User: The target is a GCN5-related N-acetyltransferase from Rhodoferax.

Target sequence: MQALFQLTNISTPADYEIFKGLLLEYAARDLDDPKNSTIWKDIEQLPGRYAAPVGAVVLATVGGELAGCGAYTATAHSGIAEIKRVYVRDGFRRQGLARALTQALISRARQAGYATAAICTWSHNTQALALYQQLGFTPISSFREPSKAHLVFLGLPLGQSGPDTNTLLA

Starting minibinder: MPMSGKFEKLFEEALKEVEKFIEKIGPNTEEFLEFILRQNKEQRLFFAVALKVSANEAKREGEEELAKALEEILERLRKSS

Modelled complex:
Amino acid sequence: MQALFQLTNISTPADYEIFKGLLLEYAARDLDDPKNSTIWKDIEQLPGRYAAPVGAVVLATVGGELAGCGAYTATAHSGIAEIKRVYVRDGFRRQGLARALTQALISRARQAGYATAAICTWSHNTQALALYQQLGFTPISSFREPSKAHLVFLGLPLGQSGPDTNTLLA
Amino acid sequence: MPMSGKFEKLFEEALKEVEKFIEKIGPNTEEFLEFILRQNKEQRLFFAVALKVSANEAKREGEEELAKALEEILERLRKSS
């Protein structure tokens, strides 16, 4: 039996207010260092770097109830989209939503013409790292200035065929 | 980029109350949680941020019992919200 959830690409001001609320919740619950996070600048500038065509935001609902979100935006490196702000509310965890949100963002970034999807996360986020490895992400060189020594940078080639993928492999 | 403007004000206000709790000048644990729960949703969010910041600082300073107490309040706040 597949979980009954819906993923929605958003574009309206009302939807960005919903995303803002989830980002505030994420900052209070899941961020390791909320005081120094760039999330506050993201919130102030919404839709900002998450607006189409260079960015995207996906919301998840379960039975009509808001369950989570995820986003991507362009990086300073041509052809690389960074997936970030993936958040699942406590009551909806362990139902595959983080995987589904990430897969939707990968599909959206591929459709938008990006060559690589990239993720930055903390080395101690072992569950997230395991998920990204299962999705085919592998280590790459930093695509932005590291804020802390314990950050891990991962990449996934989009639209590549065969083993000769061009990547920022570490 | 650190917080600025409205967010910084909400954070600093919450942090002052967390500091009073830490210094045992104000309410006990149950009174403090009750006080936080009477605040509006936005204020409660910044209490959660302030509690997390303070717990992290306590861990960095080796104050394990304080860190556990702050984390317990934070967890109870999350369940009540």

All structures and binding effects here are computed predictions, not measurements.

What do the binder replacements Pro2→Ile, Ser4→Ala and Leu45→Asp do together?

Reply: Predicted binding is sharply reduced, and no reliable pose emerges. In the starting design, loop residue Pro2 grazes target Lys35, Ser4 hydrogen-bonds to target Glu44, and Leu45 in helix 3 rests on target Leu24. Alanine lacks the hydroxyl and aspartate would put charge against a hydrophobic surface, so either could be costly. The starting design remains the baseline.

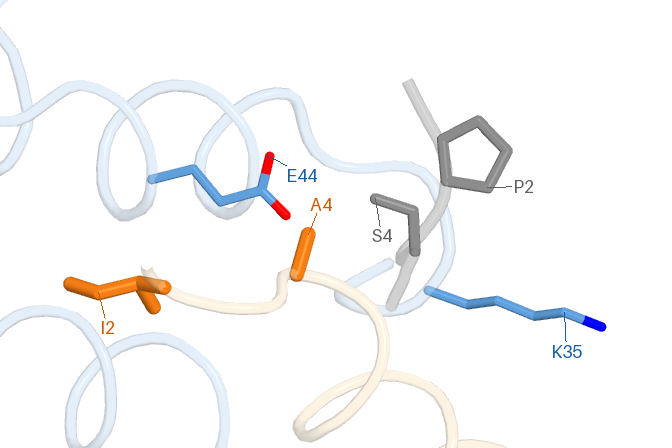
Pro2→Ile and Ser4→Ala overlaid on the earlier pose near target Lys35 and Glu44, with old side chains gray, new ones orange and target residues blue. In every panel, a dashed line is a polar contact in that particular model; the text goes by what most predictions agree on, which may be fewer bonds.

User: How about Asn28→Glu, Phe46→Tyr and Glu75→Lys?

Reply: The calculation disfavors this set and gives no dependable pose. Only Phe46 has a steady contact beforehand, from helix 3 to target Trp40. Tyrosine keeps the ring and adds a hydroxyl, but the loss cannot be assigned to any one replacement.

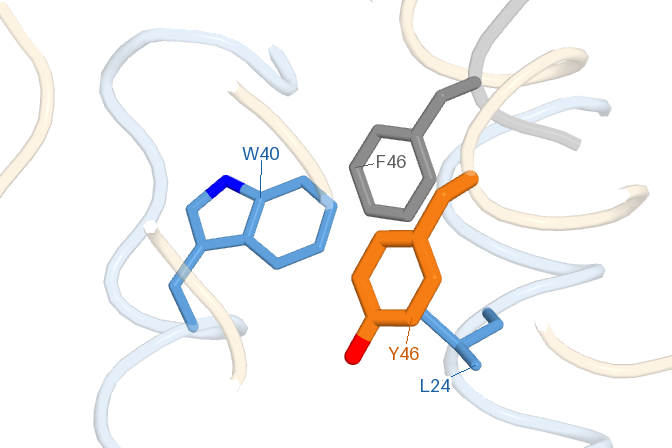
Phe46→Tyr beside target Leu24 and Trp40.

User: And Val53→Ile alone?

Reply: Predicted affinity is lower. Val53, in helix 3, brushes Pro34 and Lys35 in a target loop, and with isoleucine the pose becomes uncertain. There may be little room for an extra carbon, so valine stays.

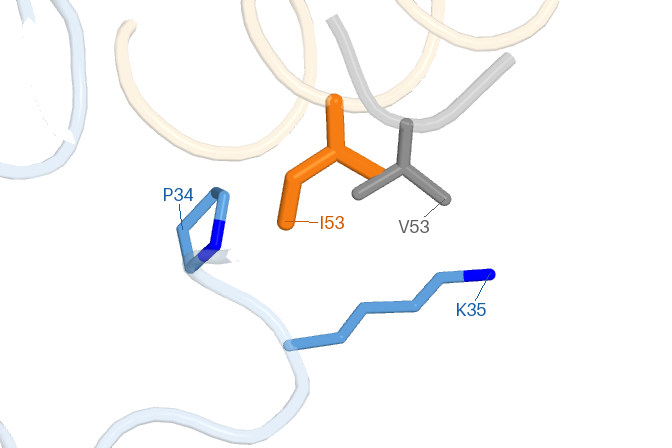
Val53→Ile with target Pro34 and Lys35.

User: What happens with Phe7→Asn?

Reply: Predicted binding is essentially unchanged. Phe7, in helix 1, nestles among target Leu24, Trp40, Ile43 and Glu44, whereas asparagine hydrogen-bonds to target Lys20 and Glu44. Binder Glu42 gains a salt bridge to target Lys20, and binder Met1 settles against target Lys35 and Trp40. Meanwhile, binder Phe46 loses target Trp40 and binder Val49 loses target Pro34. Polar gains seem to offset lost packing, and the baseline stands.

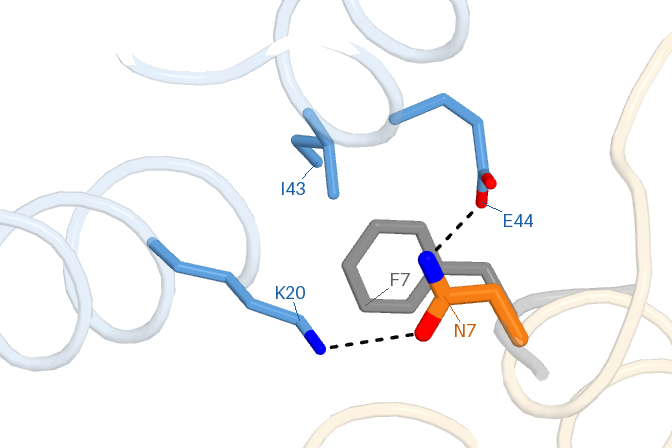
Phe7→Asn near target Lys20, Ile43 and Glu44, with the old binder overlaid on the new pose.

User: Does Phe7→Glu behave similarly?

Reply: No, predicted affinity is far lower, with no trustworthy pose. Glutamate gives up the ring's packing and would bring a negative charge near target Glu44. That may be why it fares worse than neutral asparagine, whose amide can donate hydrogen bonds as well as accept them.

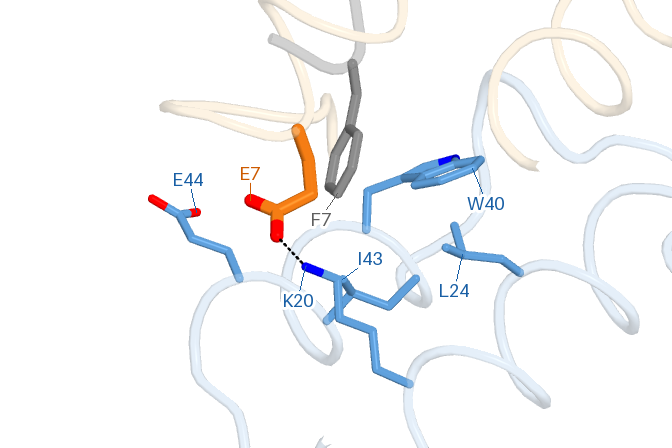
Phe7→Glu among target Lys20, Leu24, Trp40, Ile43 and Glu44.

User: What about Met1→Ser?

Reply: Predicted binding is improved, and this becomes the baseline. The terminal methionine skims target Asn36, Ser37, Thr38, Trp40 and Lys41, while serine makes no lasting contact. Shedding a long, loosely placed side chain might help, but the contacts do not establish why.

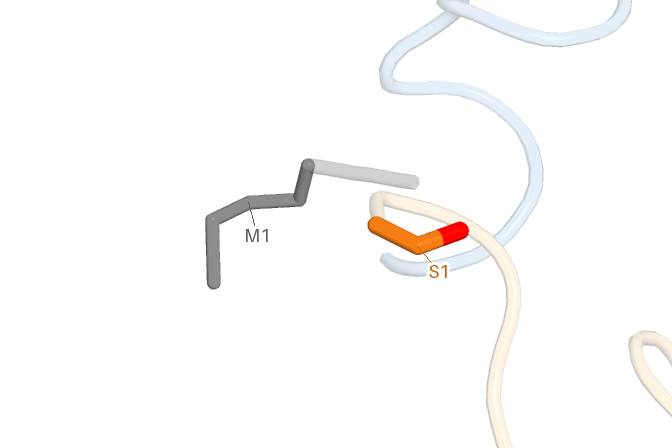
Met1→Ser, with the old binder overlaid on the new pose and no target residue close enough to draw.

User: On that baseline, how do Phe7→Asn and Ser80→Ala fare?

Reply: The pair is strongly disfavored by the calculation. The ring's packing around target Leu24 and Trp40 is removed, and no convincing pose takes its place. Ser80, in helix 4, has no steady contact to lose, which casts suspicion on position 7 without isolating it.

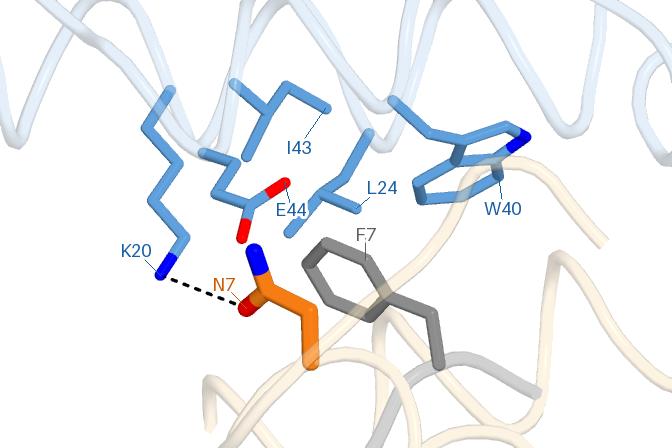
Phe7→Asn with target Lys20, Leu24, Trp40, Ile43 and Glu44.

User: What does a step with Ser4→Tyr, Lys52→Leu and Arg78→Gln give?

Reply: Predicted affinity is much lower, and the pose is unresolved. In the baseline, Ser4 just reaches target Glu44, and Lys52 in helix 3 lies against target Asp32 and Pro34. Arg78 in helix 4 hydrogen-bonds to the backbone of target Ala28 and Arg29, despite sharing the latter's charge. Shortening the two basic side chains could sacrifice those contacts, though the bulky tyrosine may also contribute.

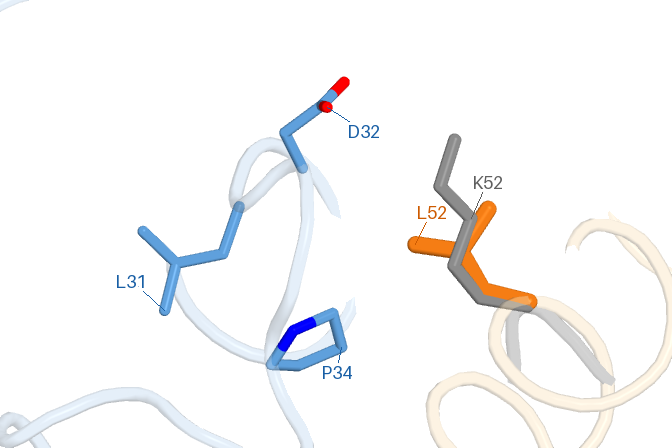
Lys52→Leu overlaid on the earlier pose near target Leu31, Asp32 and Pro34.

User: And Phe7→Asn with Ile73→Thr?

Reply: Predicted binding is reduced. Asn7 trades the ring's broad packing for hydrogen bonds with target Lys20 and Glu44, still touching target Ile43. Binder Glu42 pairs with target Lys20 but also nears the like-charged target Glu17. Binder Phe11 and Val49 lose target Lys35 and Pro34, respectively, which may outweigh the gains. Position 73, in helix 4, makes no steady contact either way.

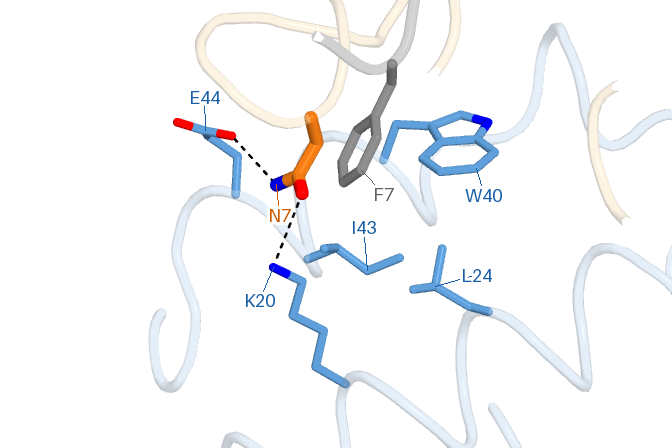
Phe7→Asn amid target Lys20, Leu24, Trp40, Ile43 and Glu44.

User: What does Phe7→Asn do by itself on this baseline?

Reply: Predicted affinity is far lower. The aromatic contacts go, and no reliable pose forms. The same replacement is neutral in the starting design, where binder Met1 packs against target Trp40 once the ring is gone. Ser1 may be unable to compensate that way, so the effect appears to depend on the surrounding sequence.

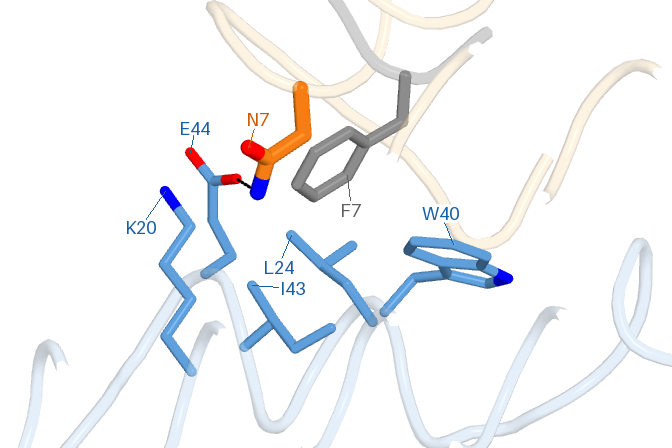
Phe7→Asn shown against target Lys20, Leu24, Trp40, Ile43 and Glu44.

User: How about Ser4→Arg, Leu45→Phe and Arg78→Gln?

Reply: The calculation disfavors them, and the binder adopts a different pose. Phe45 leaves target Leu24 for target Leu129, Gln133 and Pro139. Arg4 lies on target Gln127, and Gln78 hydrogen-bonds to the backbone of target Pro139 instead of target Ala28 and Arg29. The move suggests a poorer fit at the original site, without showing which replacement causes it.

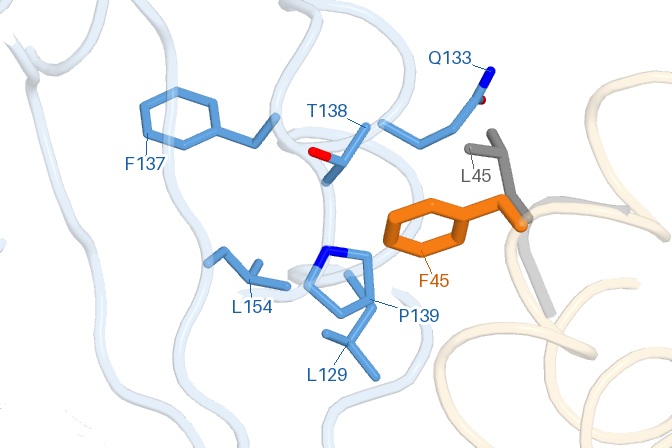
Leu45→Phe near target Leu129, Gln133, Phe137 and Pro139, with the old binder overlaid on the new pose.

User: Does Glu63→Lys matter?

Reply: Predicted binding is about the same. This loop position has no steady target contact with either residue, which probably explains why reversing its charge does so little. Glutamate is retained.

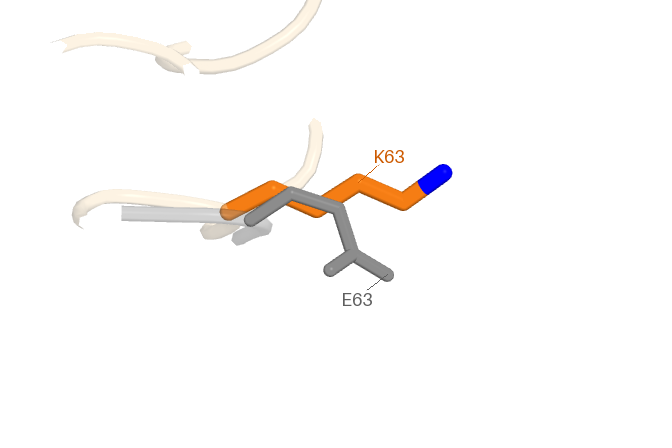
Glu63→Lys, with no target residue close enough to draw.

User: What about Phe7→Leu, Phe46→Lys and Ala48→Met?

Reply: Predicted binding is greatly reduced, with no credible pose. Both phenylalanines pack against target Trp40, so this step removes two rings from that patch and introduces a charge. Methionine also adds bulk in helix 3, where Ala48 only grazes target Ala28. Any of these could contribute.

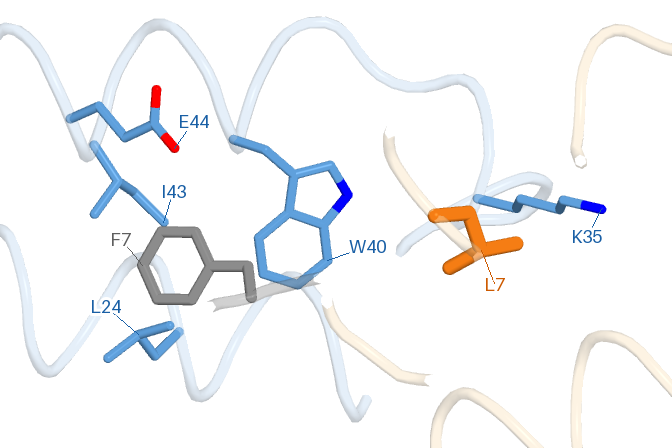
Phe7→Leu overlaid on the earlier pose near target Leu24, Lys35, Trp40, Ile43 and Glu44.

User: And Phe7→Asn together with Lys16→Glu and Phe21→Leu?

Reply: Predicted affinity is higher, and all three enter the baseline. In place of the ring's packing, Asn7 hydrogen-bonds to target Lys20 and Glu44 and touches target Ile43. Binder Lys6 adds a backbone hydrogen bond with target Glu44. Binder Phe11 now packs on target Trp40, while binder Met3 leaves it, and binder Arg78 loses its bond to target Ala28.

Positions 16 and 21, both in helix 1, make no steady target contact before or after. Since Asn7 alone is strongly disfavored on the same baseline, one or both probably help indirectly, perhaps by altering how the helix sits.

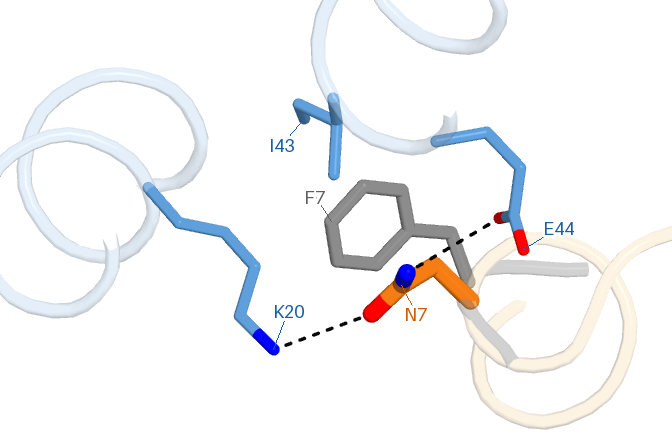
Phe7→Asn near target Lys20, Ile43 and Glu44, with the old binder overlaid on the new pose.

User: What do Phe11→Leu and Leu45→His do from there?

Reply: They are heavily disfavored by the calculation and leave the pose undetermined. Phe11 covers target Trp40, and Leu45 lies along the target helix at Gly21, Leu24 and Glu25. A smaller residue at 11 and a more polar one at 45 could each weaken this packing, but their effects are not separated.

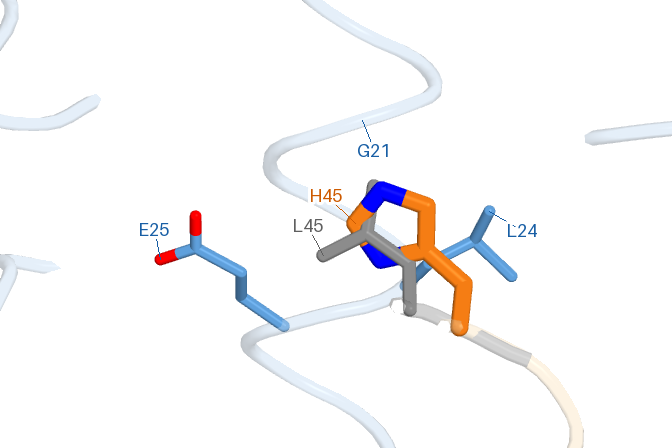
Leu45→His beside target Gly21, Leu24 and Glu25.

User: How do Ile25→Val, Gln43→Ala and Phe46→Tyr compare?

Reply: Predicted binding is practically unchanged, so the baseline holds. Tyr46 packs on target Leu24 and Trp40 just as phenylalanine does, suggesting that the hydroxyl is tolerated here. Binder positions 25 and 43 have no steady contacts. Binder Glu42 no longer sits near target Glu17, with no evident net benefit.

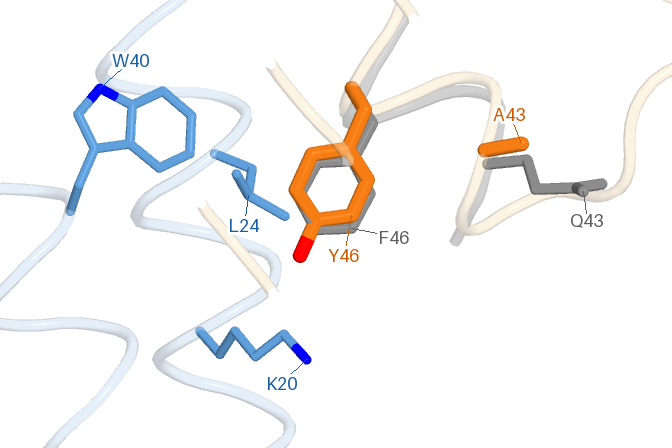
Phe46→Tyr and Gln43→Ala with target Lys20, Leu24 and Trp40.

User: And Ser4→Val with Arg60→Lys?

Reply: The calculation favors the pair, and both are kept. Neither loop position 4 nor position 60 in helix 3 has a steady target contact, before or after. The like-charge approach of binder Glu42 to target Glu17 disappears, but it also does so in the previous step without a gain, so the contacts leave this improvement unexplained.

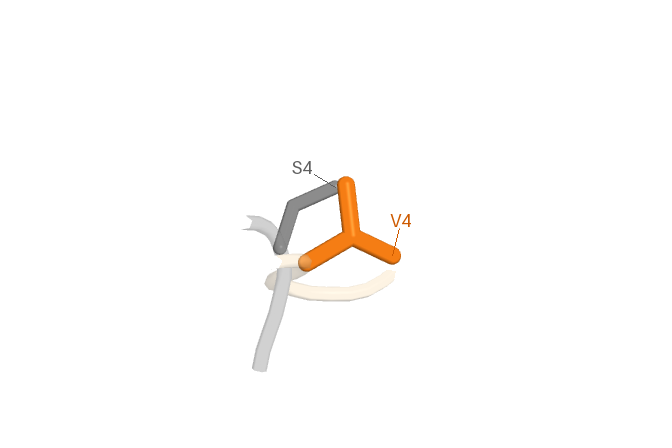
Ser4→Val, with no target residue close enough to draw.

User: Which design is best overall, and what does this target want from a binder?

Reply: The best carries Met1→Ser, Ser4→Val, Phe7→Asn, Lys16→Glu, Phe21→Leu and Arg60→Lys. Its predicted binding is greatly improved over the start, and its modelled interface is confident.

Final sequence: SPMVGKNEKLFEEALEEVEKLIEKIGPNTEEFLEFILRQNKEQRLFFAVALKVSANEAKKEGEEELAKALEEILERLRKSS

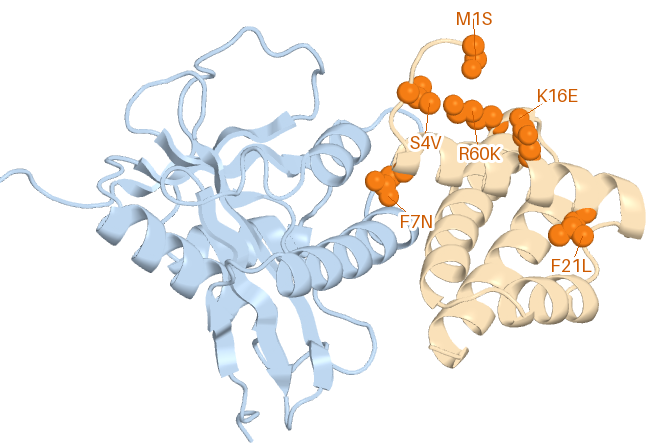
The whole final complex, with the target pale blue, the binder pale orange and side chains that differ from the start as orange spheres.

The predictions favor hydrophobic cover for target Leu24 and Trp40, supplied by binder Phe11, Leu45, Val49 and an aromatic ring at 46, either phenylalanine or tyrosine. Binder Val49, Lys52 and Val53 pack around target Pro34, with valine preferred to isoleucine at 53. Nearby, binder Asn56 hydrogen-bonds to the backbone of target Asp32, and binder Arg78 rests on target Arg29.

At the polar edge, binder Asn7 bridges target Lys20 and Glu44, while binder Glu42 forms a salt bridge with target Lys20. Asparagine is favored only in the company of binder Glu16 and Leu21, so positions without direct contacts matter too.

The predictions argue against glutamate at binder position 7. They also disfavor every set that replaces binder Leu45 or Arg78, or removes the ring at 11 or 46, although those replacements never appear singly.